# Editing a minibinder against an SgcJ/EcaC family oxidoreductase

A phenylalanine on a loop offers its ring at one side of this binding site, alongside aliphatic side chains, a lysine and a helix bearing two acidic residues. The target is a bacterial SgcJ/EcaC family oxidoreductase, and its partner is a 90-residue minibinder.

Target sequence: MDLDSSIESIVSTIENGWNEKKGEKYAEAFTEDAEFISITGKYLSGKNEITEWHNDIFEGVYSNTMLKVTVERTRQITDEIASVDSHFEFLQKGGTYFAPGWVLSHAVLKNTNEGWKILQLNNTVPYEPSR

Starting binder: GEEVEEIRVRVYNKEGEVEEVVLEVENKDNVSDSEVFKVYYAAERLGVDASPKELWKDIKAAVEAFAKAPKSKKTATVDTKTGLELEFER

In silico complex, binder last:
Amino acid sequence: MDLDSSIESIVSTIENGWNEKKGEKYAEAFTEDAEFISITGKYLSGKNEITEWHNDIFEGVYSNTMLKVTVERTRQITDEIASVDSHFEFLQKGGTYFAPGWVLSHAVLKNTNEGWKILQLNNTVPYEPSR
Amino acid sequence: GEEVEEIRVRVYNKEGEVEEVVLEVENKDNVSDSEVFKVYYAAERLGVDASPKELWKDIKAAVEAFAKAPKSKKTATVDTKTGLELEFER
């Protein structure tokens, strides 16, 4: 599967998983050994931890949110490794932002027999120093 | 009627490390989840070892309770099951 088609599938999977509040659907975009770093600095290792953590936030802090993903940049690094930078927007009912509004998501993708999957995902909240 | 008020929250972990946030409460009977998130984010930065679900539940309950309290209650301290101490001040 080519990179662009895989990226479209990954975006759809993570949006649908989030919007359905199903951590296992969200995590289908990831490899079995994927690593995830949250905006609060939590390390998640492997698809099971990614699934469980997302189910927890879907039952709490993010239970009433929608996710919108916009791909900004893609870069194929090798035949087996690529990166994707995206804006993840966290929206509440009515279309307003839920905190932190949006994050810059940097994903490293691995080319697998099932197409490209997320091997590593780091989310960054852009820092805005107070005045 | 409802008033806009600022509520200061000091968030302590078990080690005594502290983060401070200010909530803007427009409706004491319905504190927005975006304001509650400020306390949640502070707690996560402090490294509290609790599930996101239980942490959120404890924090939201504490924030809502203080916001609904009479204006004469100027301060409160809540120790959560999830290992936080929350000090409220209006």

The binder's first helix sets D33, F37, Y40, Y41 and E44 against target I39, T40, K42, V61, F98 and A99. Its second helix brings P52, K53 and W56 to the target's stretch from D56 to V61.

All structures and outcomes here come from computational prediction, not measurement. Each trial edits the parent, meaning the best design so far.

## Trial 1: V48I

Q: True or false: V48I is predicted to boost affinity.

A: False; it stays about level, and the parent keeps valine. Either side chain at this binder loop position only grazes target K42. Binder K53 gains a backbone hydrogen bond to target D56, without evident benefit.

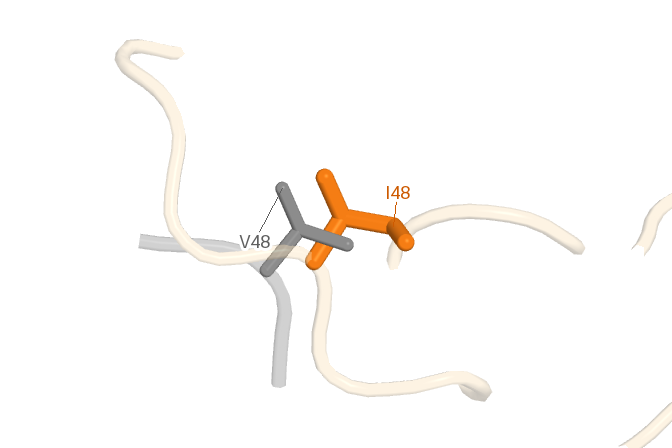
V48I is shown with the old side chain gray and the new orange; target residues, blue in close-ups, are too distant to appear. In every panel, a dashed line is a polar contact in that particular model; the discussion ignores those that don't recur across predictions.

## Trial 2: S34T

Q: Is the S34T variant predicted to be the better binder?

A: Yes, predicted better, and it becomes the parent. In the first helix, serine skims target Y97, F98 and A99, while threonine skims target Q92 and F98. Such faint contacts do not explain the gain.

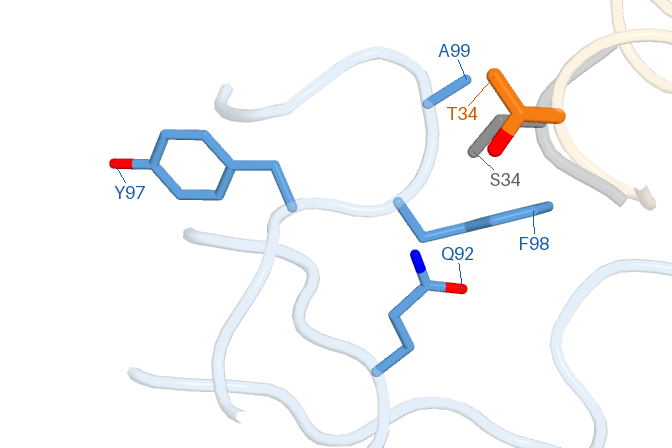
S34T with target Q92, Y97, F98 and A99.

## Trial 3: E44D

Q: Is the modelled effect of E44D on affinity positive, negative, or null?

A: Negative, so glutamate stays. From the first helix it rests against target T40 and forms a salt bridge with target K42. Aspartate keeps the threonine contact and adds a hydrogen bond there, but loses the bridge. Being one methylene shorter, it probably lacks the reach.

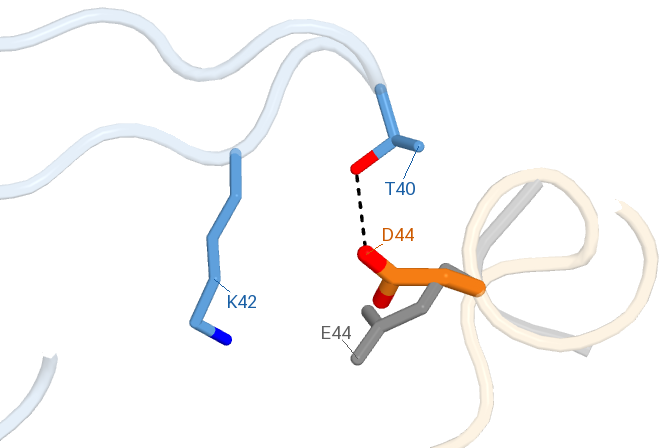
E44D with target T40 and K42.

## Trial 4: D33K

Q: True or false: D33K would raise the computed affinity.

A: False; it goes down, and aspartate is retained. Both side chains lie against target F98 from the first helix, so the contacts leave the loss unexplained. Reversing the charge may be unfavorable here.

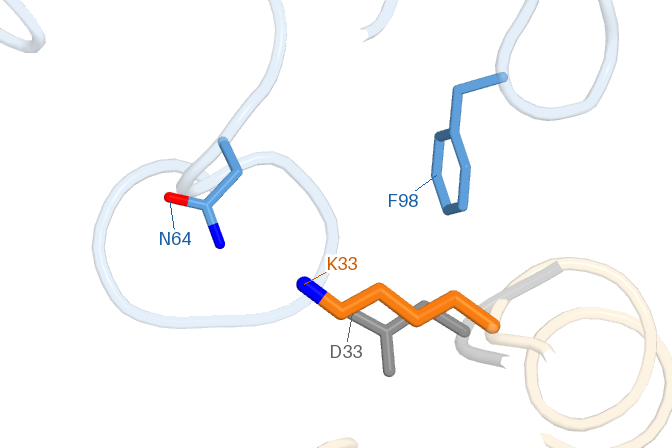
D33K with target N64 and F98.

## Trial 5: K53Q

Q: Is K53Q expected to bind better than the parent?

A: No, predicted far worse, and the edit is dropped. Lysine in the second helix meets target D56 and E59, forming a salt bridge with the latter. Neutral glutamine merely rests against target E59, suggesting that this acidic patch favors a positive partner.

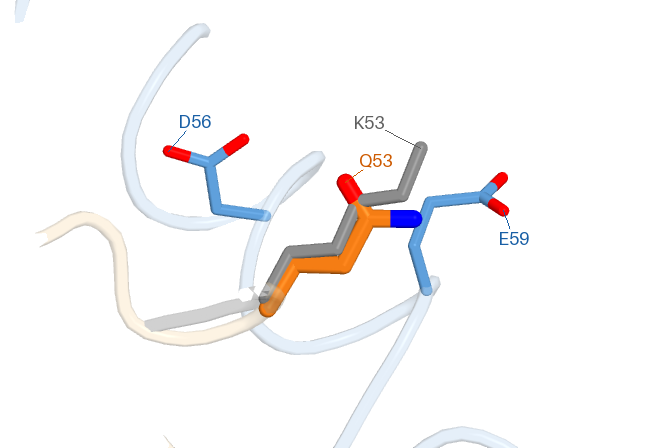
K53Q with target D56 and E59.

## Trial 6: Y40E

Q: Does Y40E have a positive, negative, or null effect on predicted affinity?

A: Strongly negative, so the parent stands. Tyrosine in the first helix covers target V61, whereas glutamate finds no lasting contact. Elsewhere, binder T34 gains contact with target A99, and binder K53 loses target D56. A carboxylate is probably a poor substitute for a ring beside nonpolar valine.

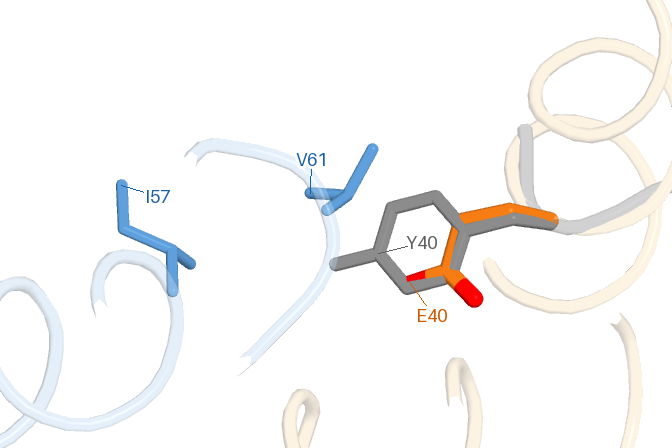
Y40E with target I57 and V61.

## Trial 7: W56F

Q: True or false: W56F would strengthen modelled binding.

A: False; it weakens sharply, and tryptophan stays. Its double ring extends from the second helix over target G60 and V61. The phenylalanine variant cannot be placed reliably, so its contacts are unknown. Glycine leaves the backbone accessible, and a smaller ring may cover too little of it.

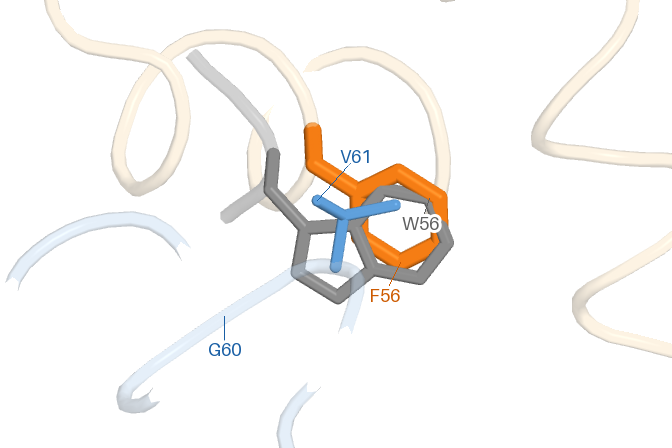
W56F with target G60 and V61.

## Trial 8: P52K

Q: Is P52K predicted to make a better binder?

A: No, predicted much worse, and the parent is unchanged. Proline in the second helix nestles against target W53, D56 and I57. Lysine leaves the binding arrangement uncertain. Burying its charge in this partly hydrophobic spot may be costly, despite the nearby aspartate.

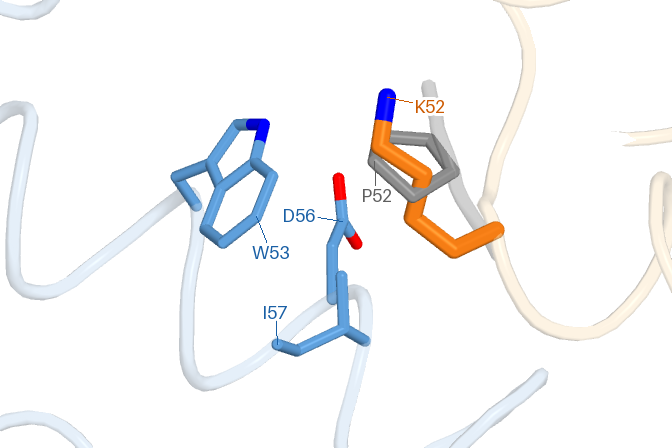
P52K with target W53, D56 and I57.

## Trial 9: Y40W

Q: Is the expected effect of Y40W on affinity positive, negative, or null?

A: Positive, and the edit joins S34T in the parent. Tryptophan keeps tyrosine's contact with target V61 and also reaches target T40. Next door, binder Y41 gains a hydrogen bond to the backbone of target I39. The larger ring plausibly fills the space better and settles the first helix.

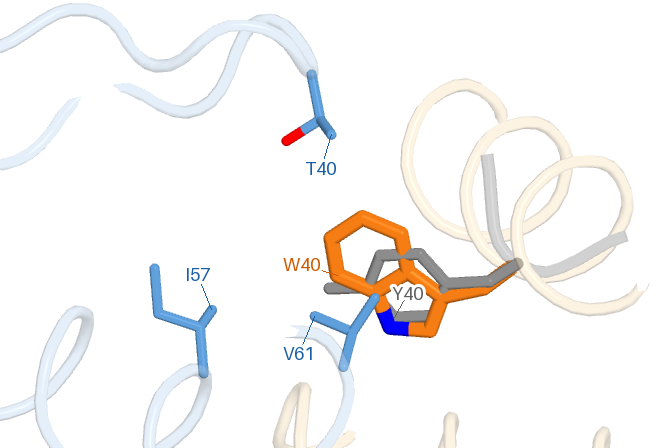
Y40W with target T40, I57 and V61.

## Trial 10: P52F

Q: True or false: P52F is expected to increase affinity.

A: False; it falls steeply, and the edit is discarded. Proline's seat against target W53, D56 and I57 gives way to a complex too uncertain to interpret. Hydrophobicity alone seems insufficient, perhaps because a rigid, bulky ring cannot fit.

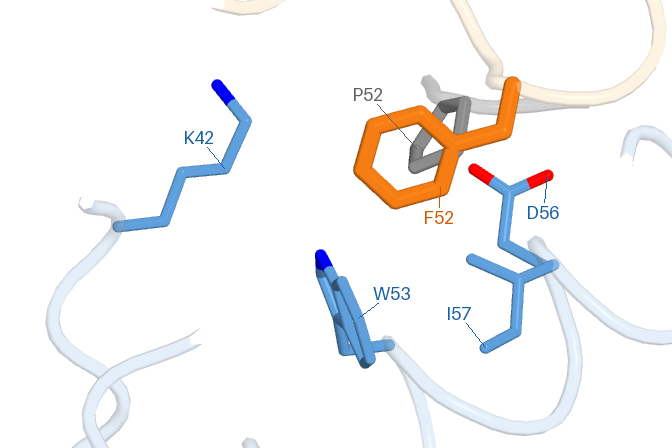
P52F with target K42, W53, D56 and I57.

## Trial 11: P52Q

Q: Is the P52Q variant predicted to be the better binder here?

A: Yes, predicted better, and it is carried forward. Glutamine preserves the contacts with target W53, D56 and I57 and adds a backbone hydrogen bond to that aspartate. Unlike proline, it has a backbone NH to donate. So do lysine and phenylalanine, so its neutral, flexible side chain probably matters too. The gain comes even though binder K53 loses its contact with target D56 and its salt bridge to target E59.

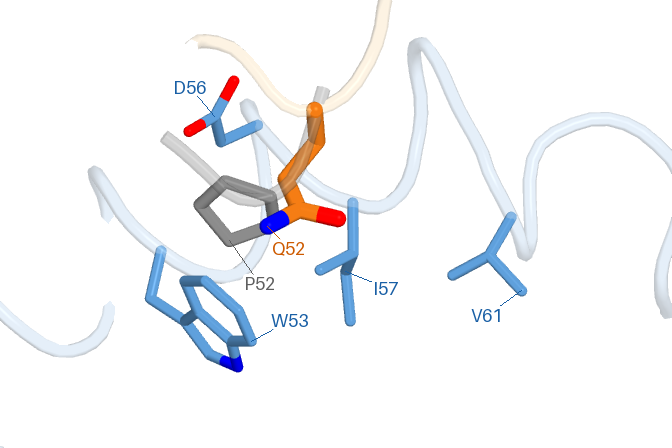
P52Q with target W53, D56, I57 and V61.

## Trial 12: E17S

Q: Is the effect of E17S on computed affinity positive, negative, or null?

A: Essentially null, so glutamate remains. This position is on the binder's second strand, where neither side chain makes sustained contact with the target.

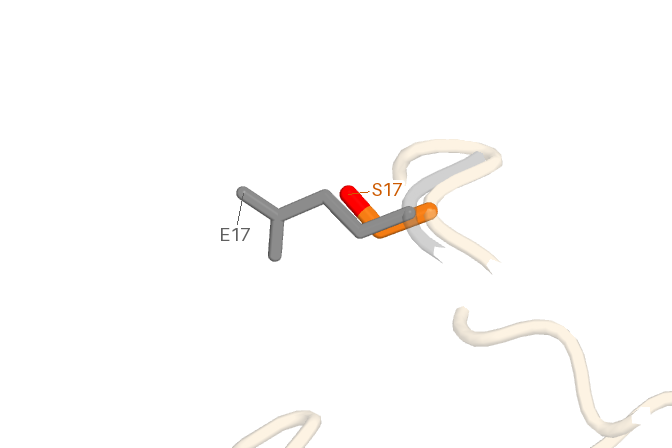
E17S, with no target residue near enough to draw.

## Trial 13: T34I

Q: True or false: T34I would improve predicted affinity.

A: False; it holds roughly steady, and threonine is kept. In this parent, threonine leans on target F98, and isoleucine does likewise. Both branch at the beta carbon, so shape may count for more than the hydroxyl at this first-helix position.

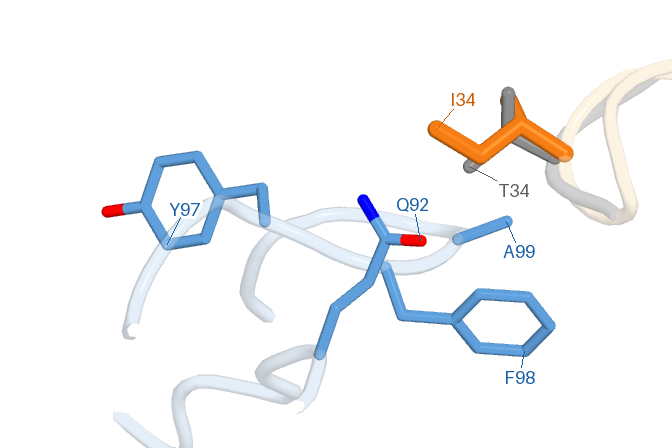
T34I with target Q92, Y97, F98 and A99.

## Trial 14: W40I

Q: Is W40I modelled as a better binder than the parent?

A: No, predicted far worse, so tryptophan stays. Its ring now spans target T40, W53 and V61, while isoleucine holds none of them. Binder Y41 loses its hydrogen bond and binder E44 its salt bridge. Binder T34 shifts from target F98 to target A99, hydrogen bonding to its backbone. The large ring appears to position the whole first helix.

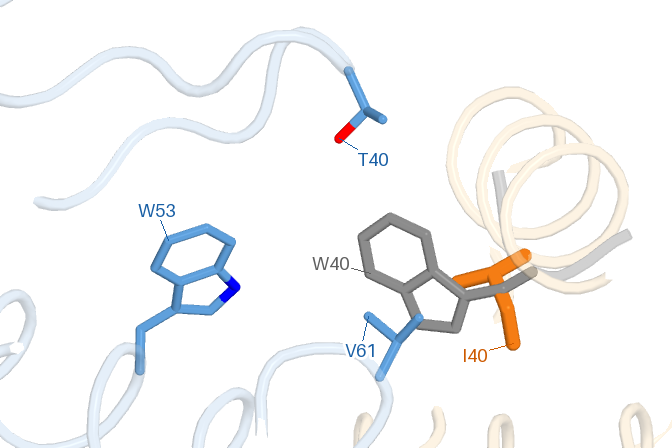
W40I with target T40, W53 and V61.

## Trial 15: S51G

Q: Positive, negative, or null: how does S51G affect predicted affinity?

A: About null, and serine is retained. Either residue in this binder loop only brushes target D56, so there is apparently little to lose.

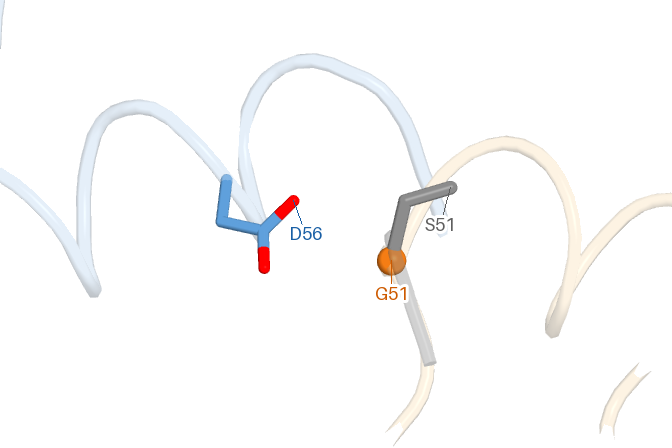
S51G with target D56.

## Trial 16: D33E

Q: True or false: D33E would boost modelled affinity.

A: False; it stays about level, and the parent keeps aspartate. Contact between this first-helix position and target F98 becomes faint with glutamate. Since lysine keeps that contact yet fares worse, charge may matter more here than packing.

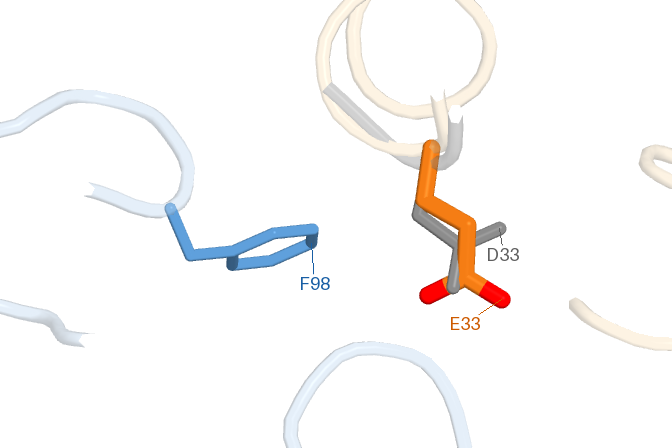
D33E with target F98.

## The design with S34T/Y40W/P52Q

The best design carries S34T/Y40W/P52Q. It is predicted to bind far better than the starting design, and its interface is modelled with confidence.

Final binder: GEEVEEIRVRVYNKEGEVEEVVLEVENKDNVSDTEVFKVWYAAERLGVDASQKELWKDIKAAVEAFAKAPKSKKTATVDTKTGLELEFER

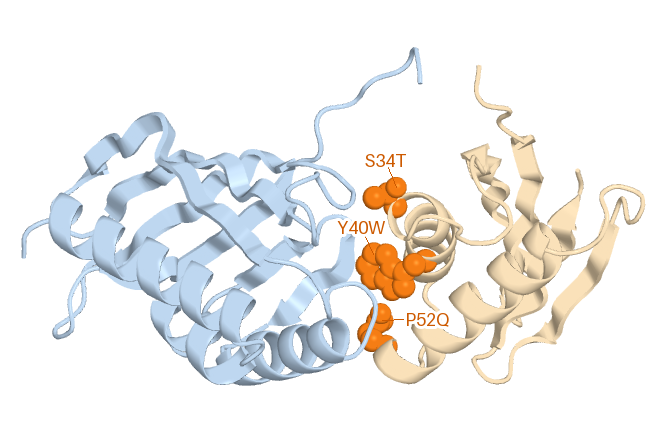
The final complex, with the target pale blue, the binder pale orange and the S34T/Y40W/P52Q side chains as orange spheres.

## What this target wants

The predictions favor broad aromatic coverage around target V61. Binder position 40 does best with tryptophan, ahead of tyrosine, and position 56 strongly prefers tryptophan to phenylalanine. Binder F37 meets target V61, F98 and A99, and binder Y41 meets target I39 and T40, though neither is tested by an edit.

Around this core, the predictions favor a binder with glutamine at 52 against the target's helix, lysine at 53 beside target E59, and glutamate at 44 to reach target K42. Near target F98, they favor an acidic residue at binder position 33 and threonine or isoleucine at 34.

The binder choices predicted to cost most are glutamate or isoleucine at 40, lysine or phenylalanine at 52, glutamine at 53 and phenylalanine at 56. The predictions also advise against shortening the acid at 44 or reversing the charge at 33.